Nanobody variants against a Paenibacillus beta-lactamase-related protein

The target was a beta-lactamase-related domain-containing protein from Paenibacillus, or possibly one domain of it.

Target sequence: MRYKDTQKALSDGHRQFIFTASPGEPVNVLAWGPSWVRFKDPYNTYPISTNMKMFSMLVEGIYTEKSPDASGQ

Starting nanobody: QVQLVESGGGLVQPGGSLRLSCAASGFTFSSYSMIWVRQAPGKGPEWIAYIYINGYAVRDDSTKGRFTISRDNAKNTLYLQMTSLKPEDTALYYCARPSTGEPGAEYRGPGTQVTVSS

This is the structural model for those sequences.
């Protein structure tokens, strides 16, 4: 994602992002600030913190699971 | 105690290649993502490559595909293969383990100097 788009998504309240390495398994944001993000991705054993630029390189967009309104379909 | 020790830097001419190594000890290397960072004189640190525990790697666009990060978990060693080196790649290169707590609390090595000049 672009740096500005990542920061906007976090500011808008999004906390799950498409994981570049495995798009079906989200990255979960635990905390963030203007220049940093603390997150749990499927490939790390522990949550980690990186700067916003590095986090933006690790994700491809906002993650959305299949809608629950598609249940039974 | 966490220790990271880089090697493989030196003086190289433009267009040359170098392979940097980072020997890790004092932690379970195979359980952590790792980073290569560089810092040129008068500039802030630049996070240039990231590698997951399974070997999946992400690179910063600033290196334009010239740098390849890799790891050998059996040897507790992280690598950076640099090719097509340019004078602007001149920097101190160090490996780091991302903080598992507060931001900015990365464990890093002392670094290895790469100087690209004729």
């Amino acid at each position: 994602m672009r740096y500005k788009d990542t920061q906007k998504a976090l500011s808008d309240g999004h906390r799950q992002f498409i994981f570049t390495a495995s798009p079906g398994e989200p990255v979960n944001v635990l905390a963030w600030g203007p220049s940093w993000v603390r997150f749990k991705d499927p490939y790390n054993t522990y949550p980690i913190s990186t700067n916003m630029k590095m986090f933006s390189m690790l994700v491809e967009g906002i993650y959305t699971e299949k809608s629950p309104d598609a249940s039974g379909q | 105690q966490v220790q990271l020790v880089e090697s493989g830097g030196g003086l190289v001419q433009p267009g040359g290649s170098l392979r940097l190594s980072c020997a890790a000890s004092g932690f379970t290397f195979s359980s952590y993502s790792m980073i290569w960072v560089r810092q040129a004189p008068g500039k802030g640190p630049e996070w240039i490559a990231y590698i997951y525990i399974n070997g999946y790697a992400v690179r910063d666009d600033s290196t334009k595909g010239r740098f390849t990060i890799s790891r050998d978990n059996a040897k507790n060693t992280l690598y950076l293969q640099m090719t097509s080196l340019k004078p602007e790649d001149t920097a101190l290169y160090y490996c780091a383990r991302p903080s598992t707590g507060e931001p900015g609390a990365e464990y890093r090595g002392p670094g290895t100097q790469v100087t690209v000049s004729s």

The site included helical residues K53, M54, M57 and L58, strand residues W36, R38 and I48 to N51, and loops carrying F19 to A21, D41 and Y43 to P47. Numbering is sequential along each chain and follows no antibody scheme. All structures and binding changes were computational predictions, not observations. Each variant was built on, and compared with, the best design so far, called the incumbent.

1. Under S to F at position 31, in CDR1, predicted affinity rose, and the variant became the incumbent. The serine's backbone hydrogen bond to target T45 disappeared, and phenylalanine only grazed target Y46. The benefit may have been indirect: binder Y52 gained a hydrogen bond to target D41, although binder Y50 and I53 lost their packing against target L58 and Y43, respectively.

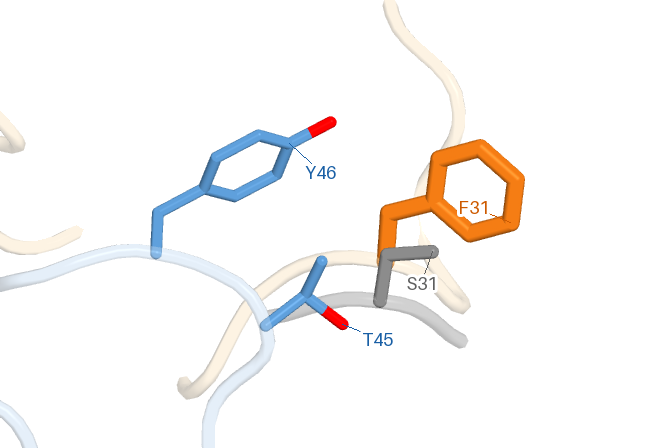
S to F at position 31 beside target T45 and Y46, with the old side chain gray, the new one orange and target residues blue. The close-ups each come from a single predicted structure, whose polar contacts are dashed; the text follows the consensus of the predictions, so the two can differ.

2. Following P to N at position 98, in CDR3, the nanobody was predicted to bind less tightly. Both residues rested against target I48, so the contacts did not explain the loss. Proline's rigid ring may have helped shape the loop.

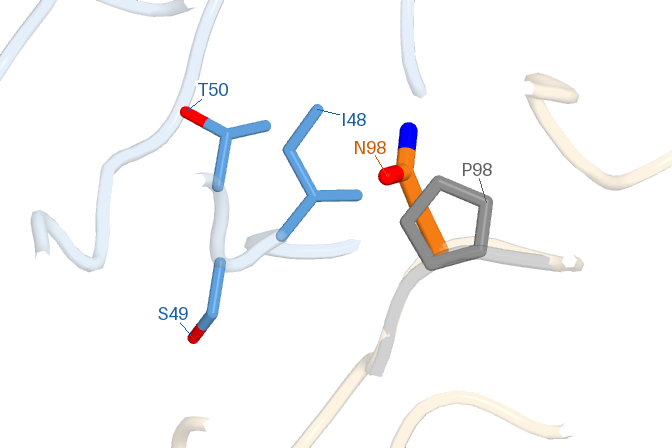
P to N at position 98, with target I48, S49 and T50.

3. With Y to I at position 52 and V to E at position 58, both in CDR2, the modelled hold on the target loosened. Tyrosine had touched target F19, D41, Y43, N44 and L58 and hydrogen-bonded to D41; isoleucine reached only Y43. Glutamate kept valine's contact with target L58 but lost M57, and brought a charge to a nonpolar patch. Either replacement could have been responsible.

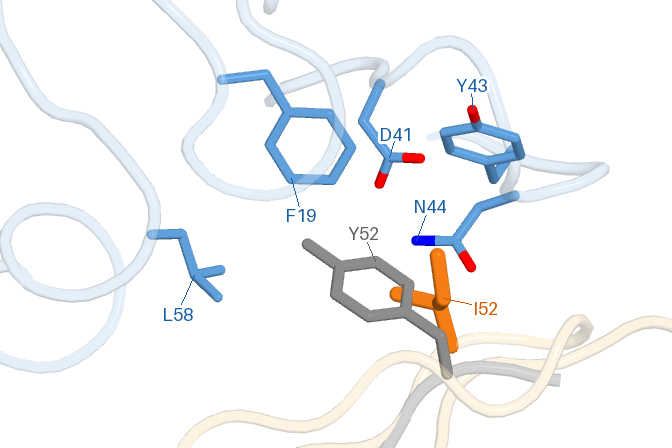
Y to I at position 52, with target F19, D41, Y43, N44 and L58.

4. In the prediction, Y to D at position 50, in CDR2, made binding far weaker. Tyrosine had hydrogen-bonded to target N44 and lain against I48 and M54. The variant could not be placed reliably on the target, perhaps because burying a carboxylate beside those nonpolar residues was too costly.

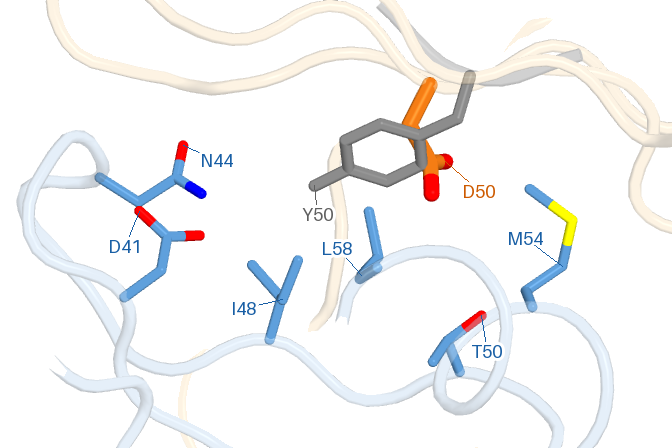
Y to D at position 50, with target residues including N44, I48 and M54.

5. Under R to V at position 59, in CDR2, computed affinity moved upward, and the replacement was kept. Both side chains merely brushed target M57, leaving the gain unexplained by contacts.

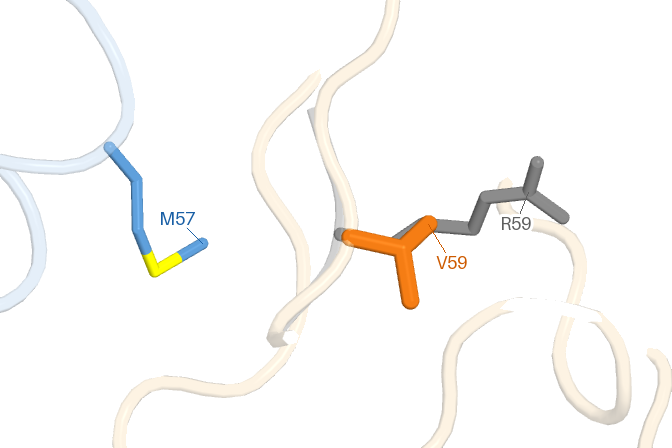
R to V at position 59, with target M57.

6. Following P to L at position 103, in CDR3, the nanobody was expected to bind less tightly. Leucine preserved the packing against target W36, which suggested that proline's shape or backbone restraint mattered beyond simple nonpolar contact.

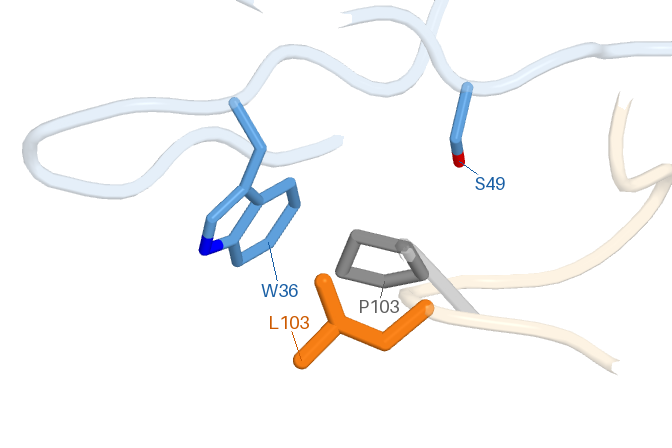
P to L at position 103, with target W36 and S49.

7. With F to D at position 31 and Y to F at position 52, the predicted hold loosened greatly. Position 31 stayed peripheral, grazing target T45 instead of Y46. Lacking the hydroxyl, binder F52 lost the hydrogen bond to target D41 and the packing against D41 and N44, though it touched F19, Y43 and L58. Binder Y56 also left target Y43. The missing hydroxyl was a plausible cause, but its effect was not isolated.

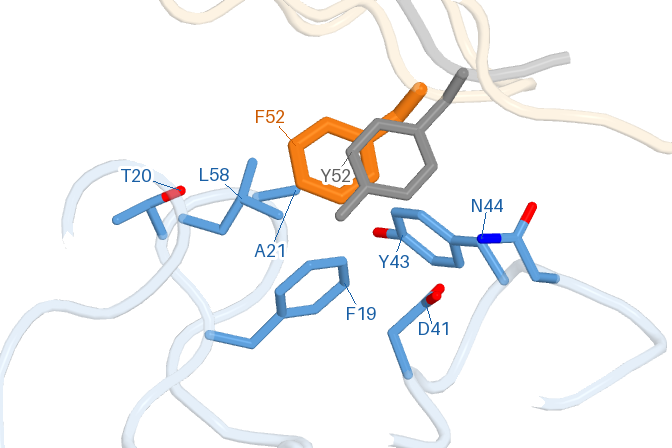
Y to F at position 52, with target residues including F19, D41, Y43 and N44.

8. As modelled, Y to R at position 56, in CDR2, made binding weaker. Tyrosine had bridged target A21 and Y43. Arginine stayed against A21 and hydrogen-bonded to its backbone but gave up Y43. Binder Y52 meanwhile lost target D41 and N44, hydrogen bond included, and these losses apparently outweighed the new bond.

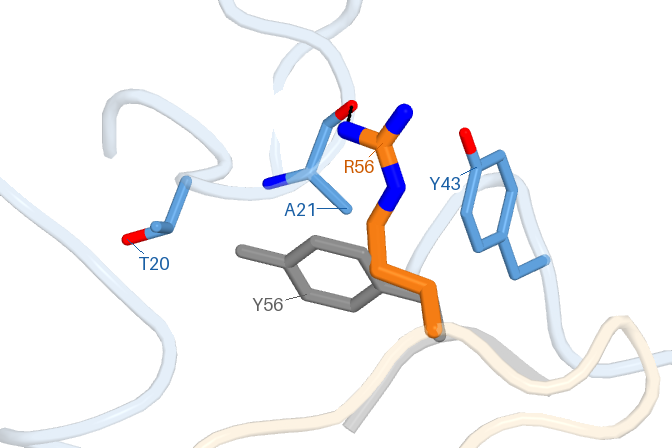
Y to R at position 56, with target T20, A21 and Y43.

9. Under N to D at position 54, in CDR2, predicted affinity fell sharply. Asparagine had rested on target Y43, which aspartate scarcely reached. Since the two are nearly the same size, the likely cause was the added negative charge or the lost amide donor.

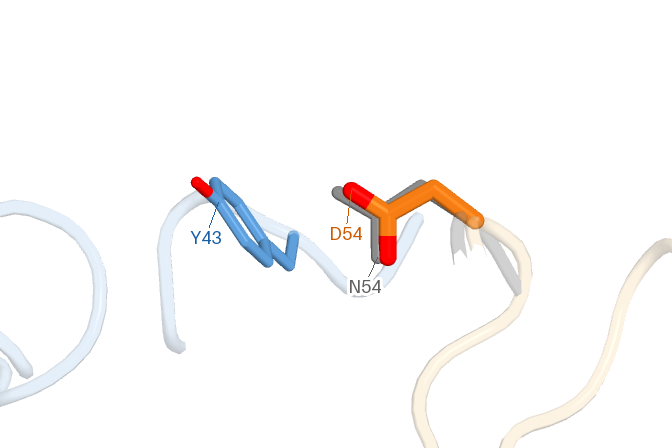
N to D at position 54, with target Y43.

10. Following Y to L at position 50 and E to P at position 102, the nanobody was predicted to bind more tightly, and both were carried forward. Leucine kept contact with target M54 while losing I48 and the hydrogen bond to N44, so that bond appeared dispensable. In CDR3, position 102 only skimmed target S49 before and after, though proline may have stiffened the loop. Neither replacement could be credited alone.

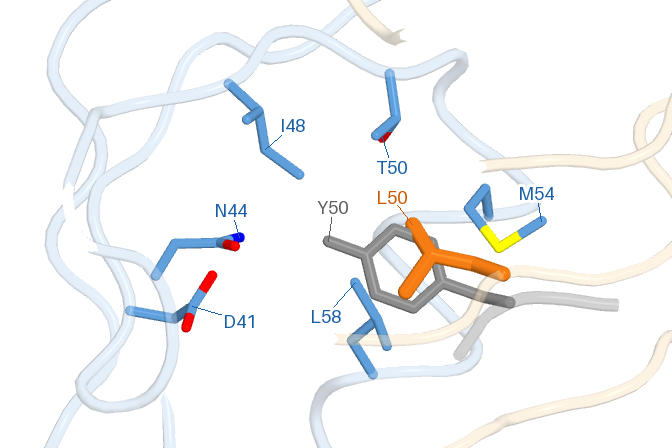
Y to L at position 50, with target residues including N44, I48, M54 and L58.

11. With Y to S at position 56, the computed hold loosened. The small serine lost target A21 and hardly met Y43. Binder Y52 again parted from target D41 and N44, suggesting that the ring at 56 helped position its neighbor.

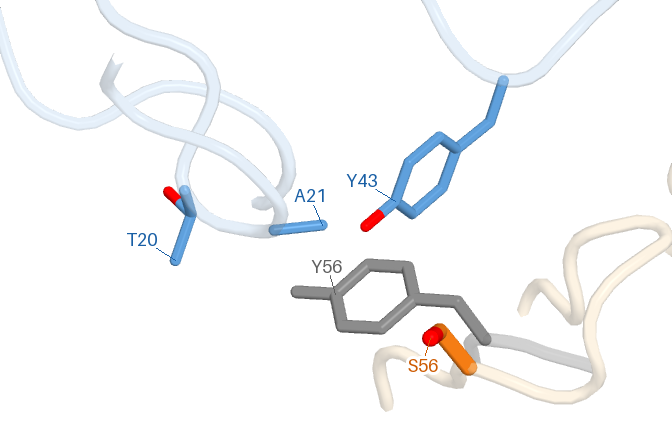
Y to S at position 56, with target T20, A21 and Y43.

12. In the prediction, P to M at position 103 weakened binding. Proline had lain against target W36, whereas flexible methionine found no lasting contact. Binder Y32 and T100 also lost target Y46, and binder P98 lost target I48, consistent with a wider shift of the loops.

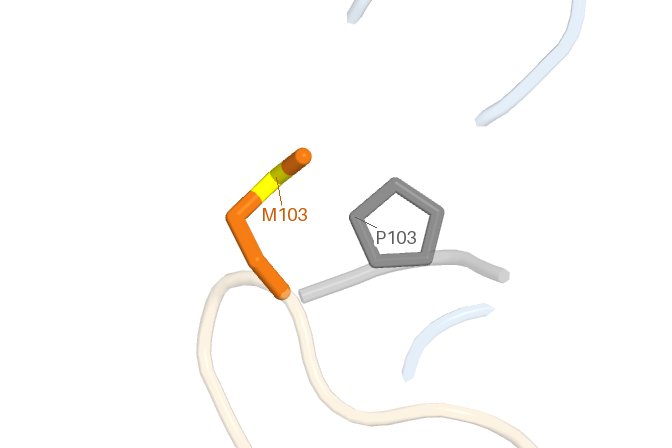
P to M at position 103, with the old binder laid onto the new pose and no target residue near enough to draw.

13. Under Y to S at position 56 and T to L at position 100, modelled affinity dropped. Serine touched target Y43 but not A21. Leucine, in CDR3, retained the backbone hydrogen bond to target R38 but lost target Y46, as did binder Y32. The bond from binder Y52 to target D41 also broke. Because the serine had already been unfavorable alone, leucine's share remained unclear.

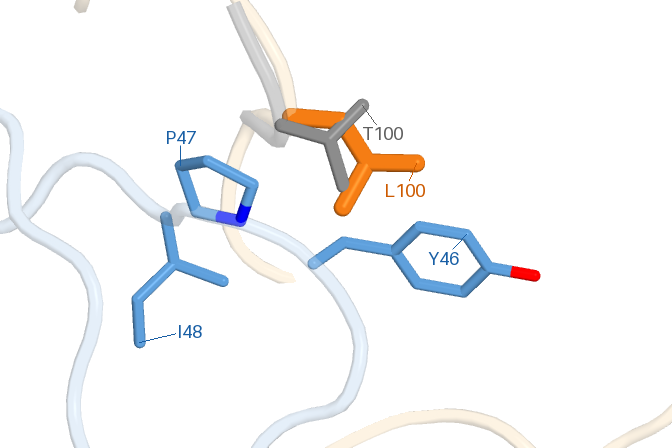
T to L at position 100, with target Y46, P47 and I48.

14. Following P to G at position 103, the nanobody was expected to bind less tightly. Glycine only grazed target W36 and S49. Binder P102 took up packing against W36, but apparently could not make up for the missing ring and freer backbone.

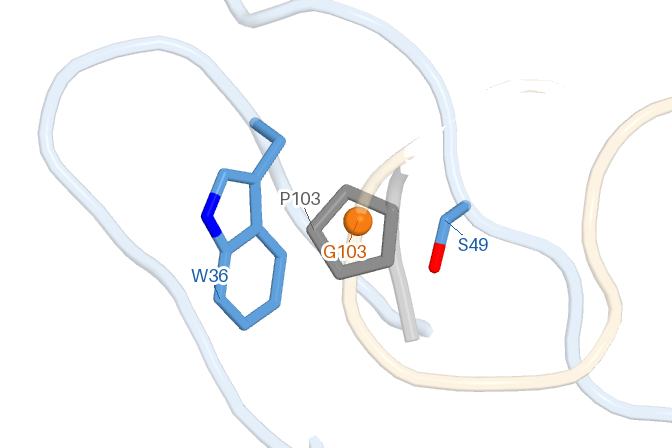
P to G at position 103, with target W36 and S49.

15. With S to D at position 33, in CDR1, the predicted hold tightened, giving a new incumbent. Serine's hydrogen bond to target N44 gave way to faint contact with N44 and I48. Binder L50 gained packing against target L58, but that had also occurred in losing variants, so the contacts offered no clear explanation.

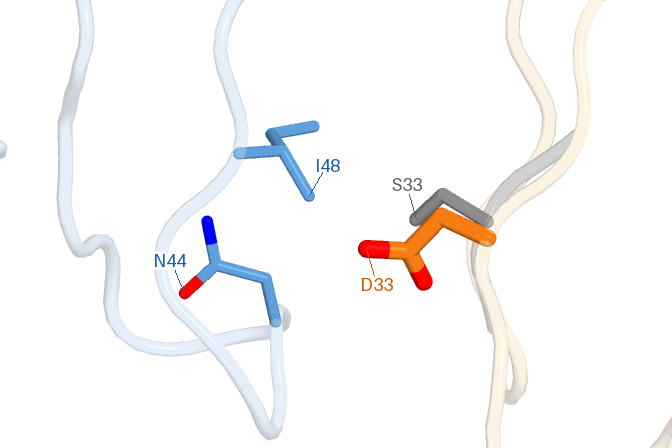
S to D at position 33, with target N44 and I48.

16. As computed, S to Y at position 99, in CDR3, made binding weaker. The backbone-to-backbone hydrogen bond with target S49 survived, and the ring added no contact. Binder Y52 lost target F19, possibly an indirect effect of the added bulk.

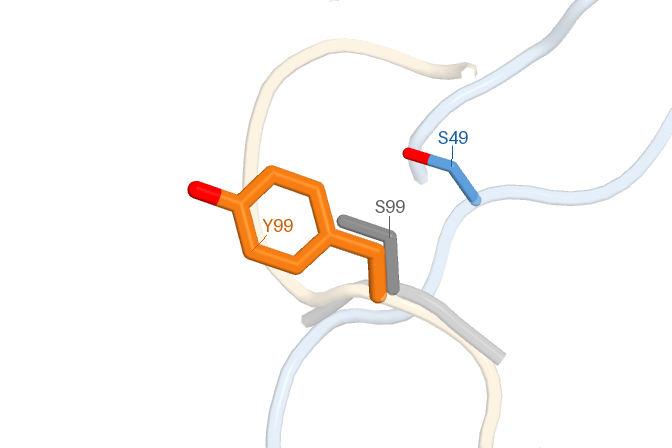
S to Y at position 99, with target S49.

17. Under G to H at position 101 and P to A at position 103, predicted affinity declined. Histidine lost glycine's backbone hydrogen bond to target S49 and only brushed R38 and S49, while alanine let go of target W36. Binder P102 settled against target W36 and R38, but binder P98 left target I48. Either replacement could have reshaped CDR3.

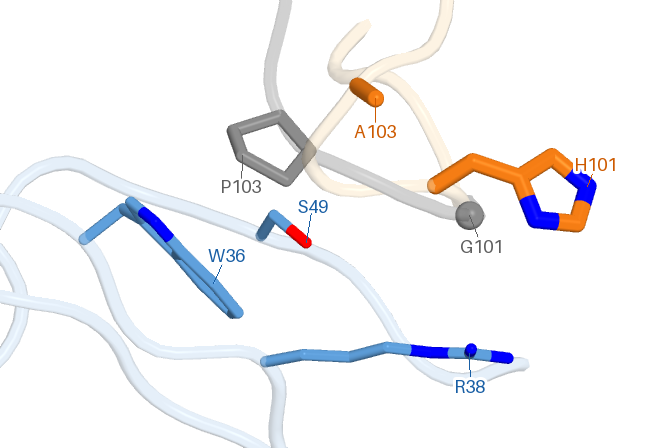
G to H at position 101 and P to A at position 103, with target W36, R38 and S49.

The best design was variant 15, which differed from the start by carrying F31, D33, L50, V59 and P102. It was predicted to bind far better than the starting nanobody, and its interface was modelled with confidence.

Final sequence: QVQLVESGGGLVQPGGSLRLSCAASGFTFSFYDMIWVRQAPGKGPEWIALIYINGYAVVDDSTKGRFTISRDNAKNTLYLQMTSLKPEDTALYYCARPSTGPPGAEYRGPGTQVTVSS

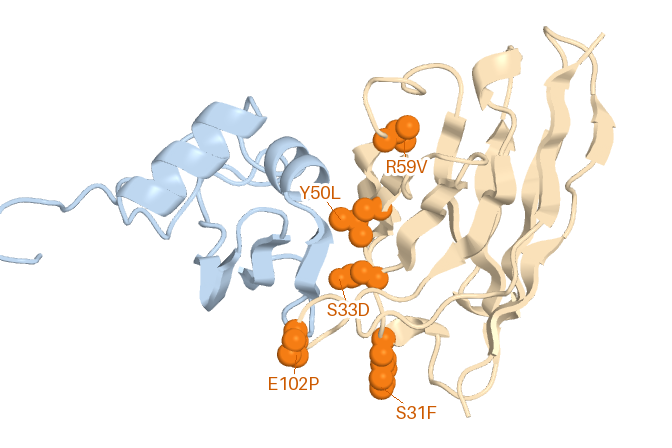
The final complex, with the target pale blue, the binder pale orange and side chains that differ from the start as orange spheres.

The predictions favored an aromatic CDR2 against the target's loops: tyrosine at 52, hydrogen-bonded to target D41, tyrosine at 56 across target A21 and Y43, and neutral asparagine at 54. Against the helix, they favored nonpolar side chains at binder positions 50 and 58, covering target M54, M57 and L58. Binder W47, against target T50, N51 and M54, and binder D60, salt-bridged to target K53, were never varied.

In CDR3, the predictions favored prolines at 98 and 103, against target I48 and W36, with small residues between them whose backbones bonded to target R38 and S49. They disfavored aspartate at 50 or 54, tyrosine at 99, and every variant that replaced binder Y52, Y56 or P103. Negative charge depended on its location, since aspartate at 33 improved predicted binding.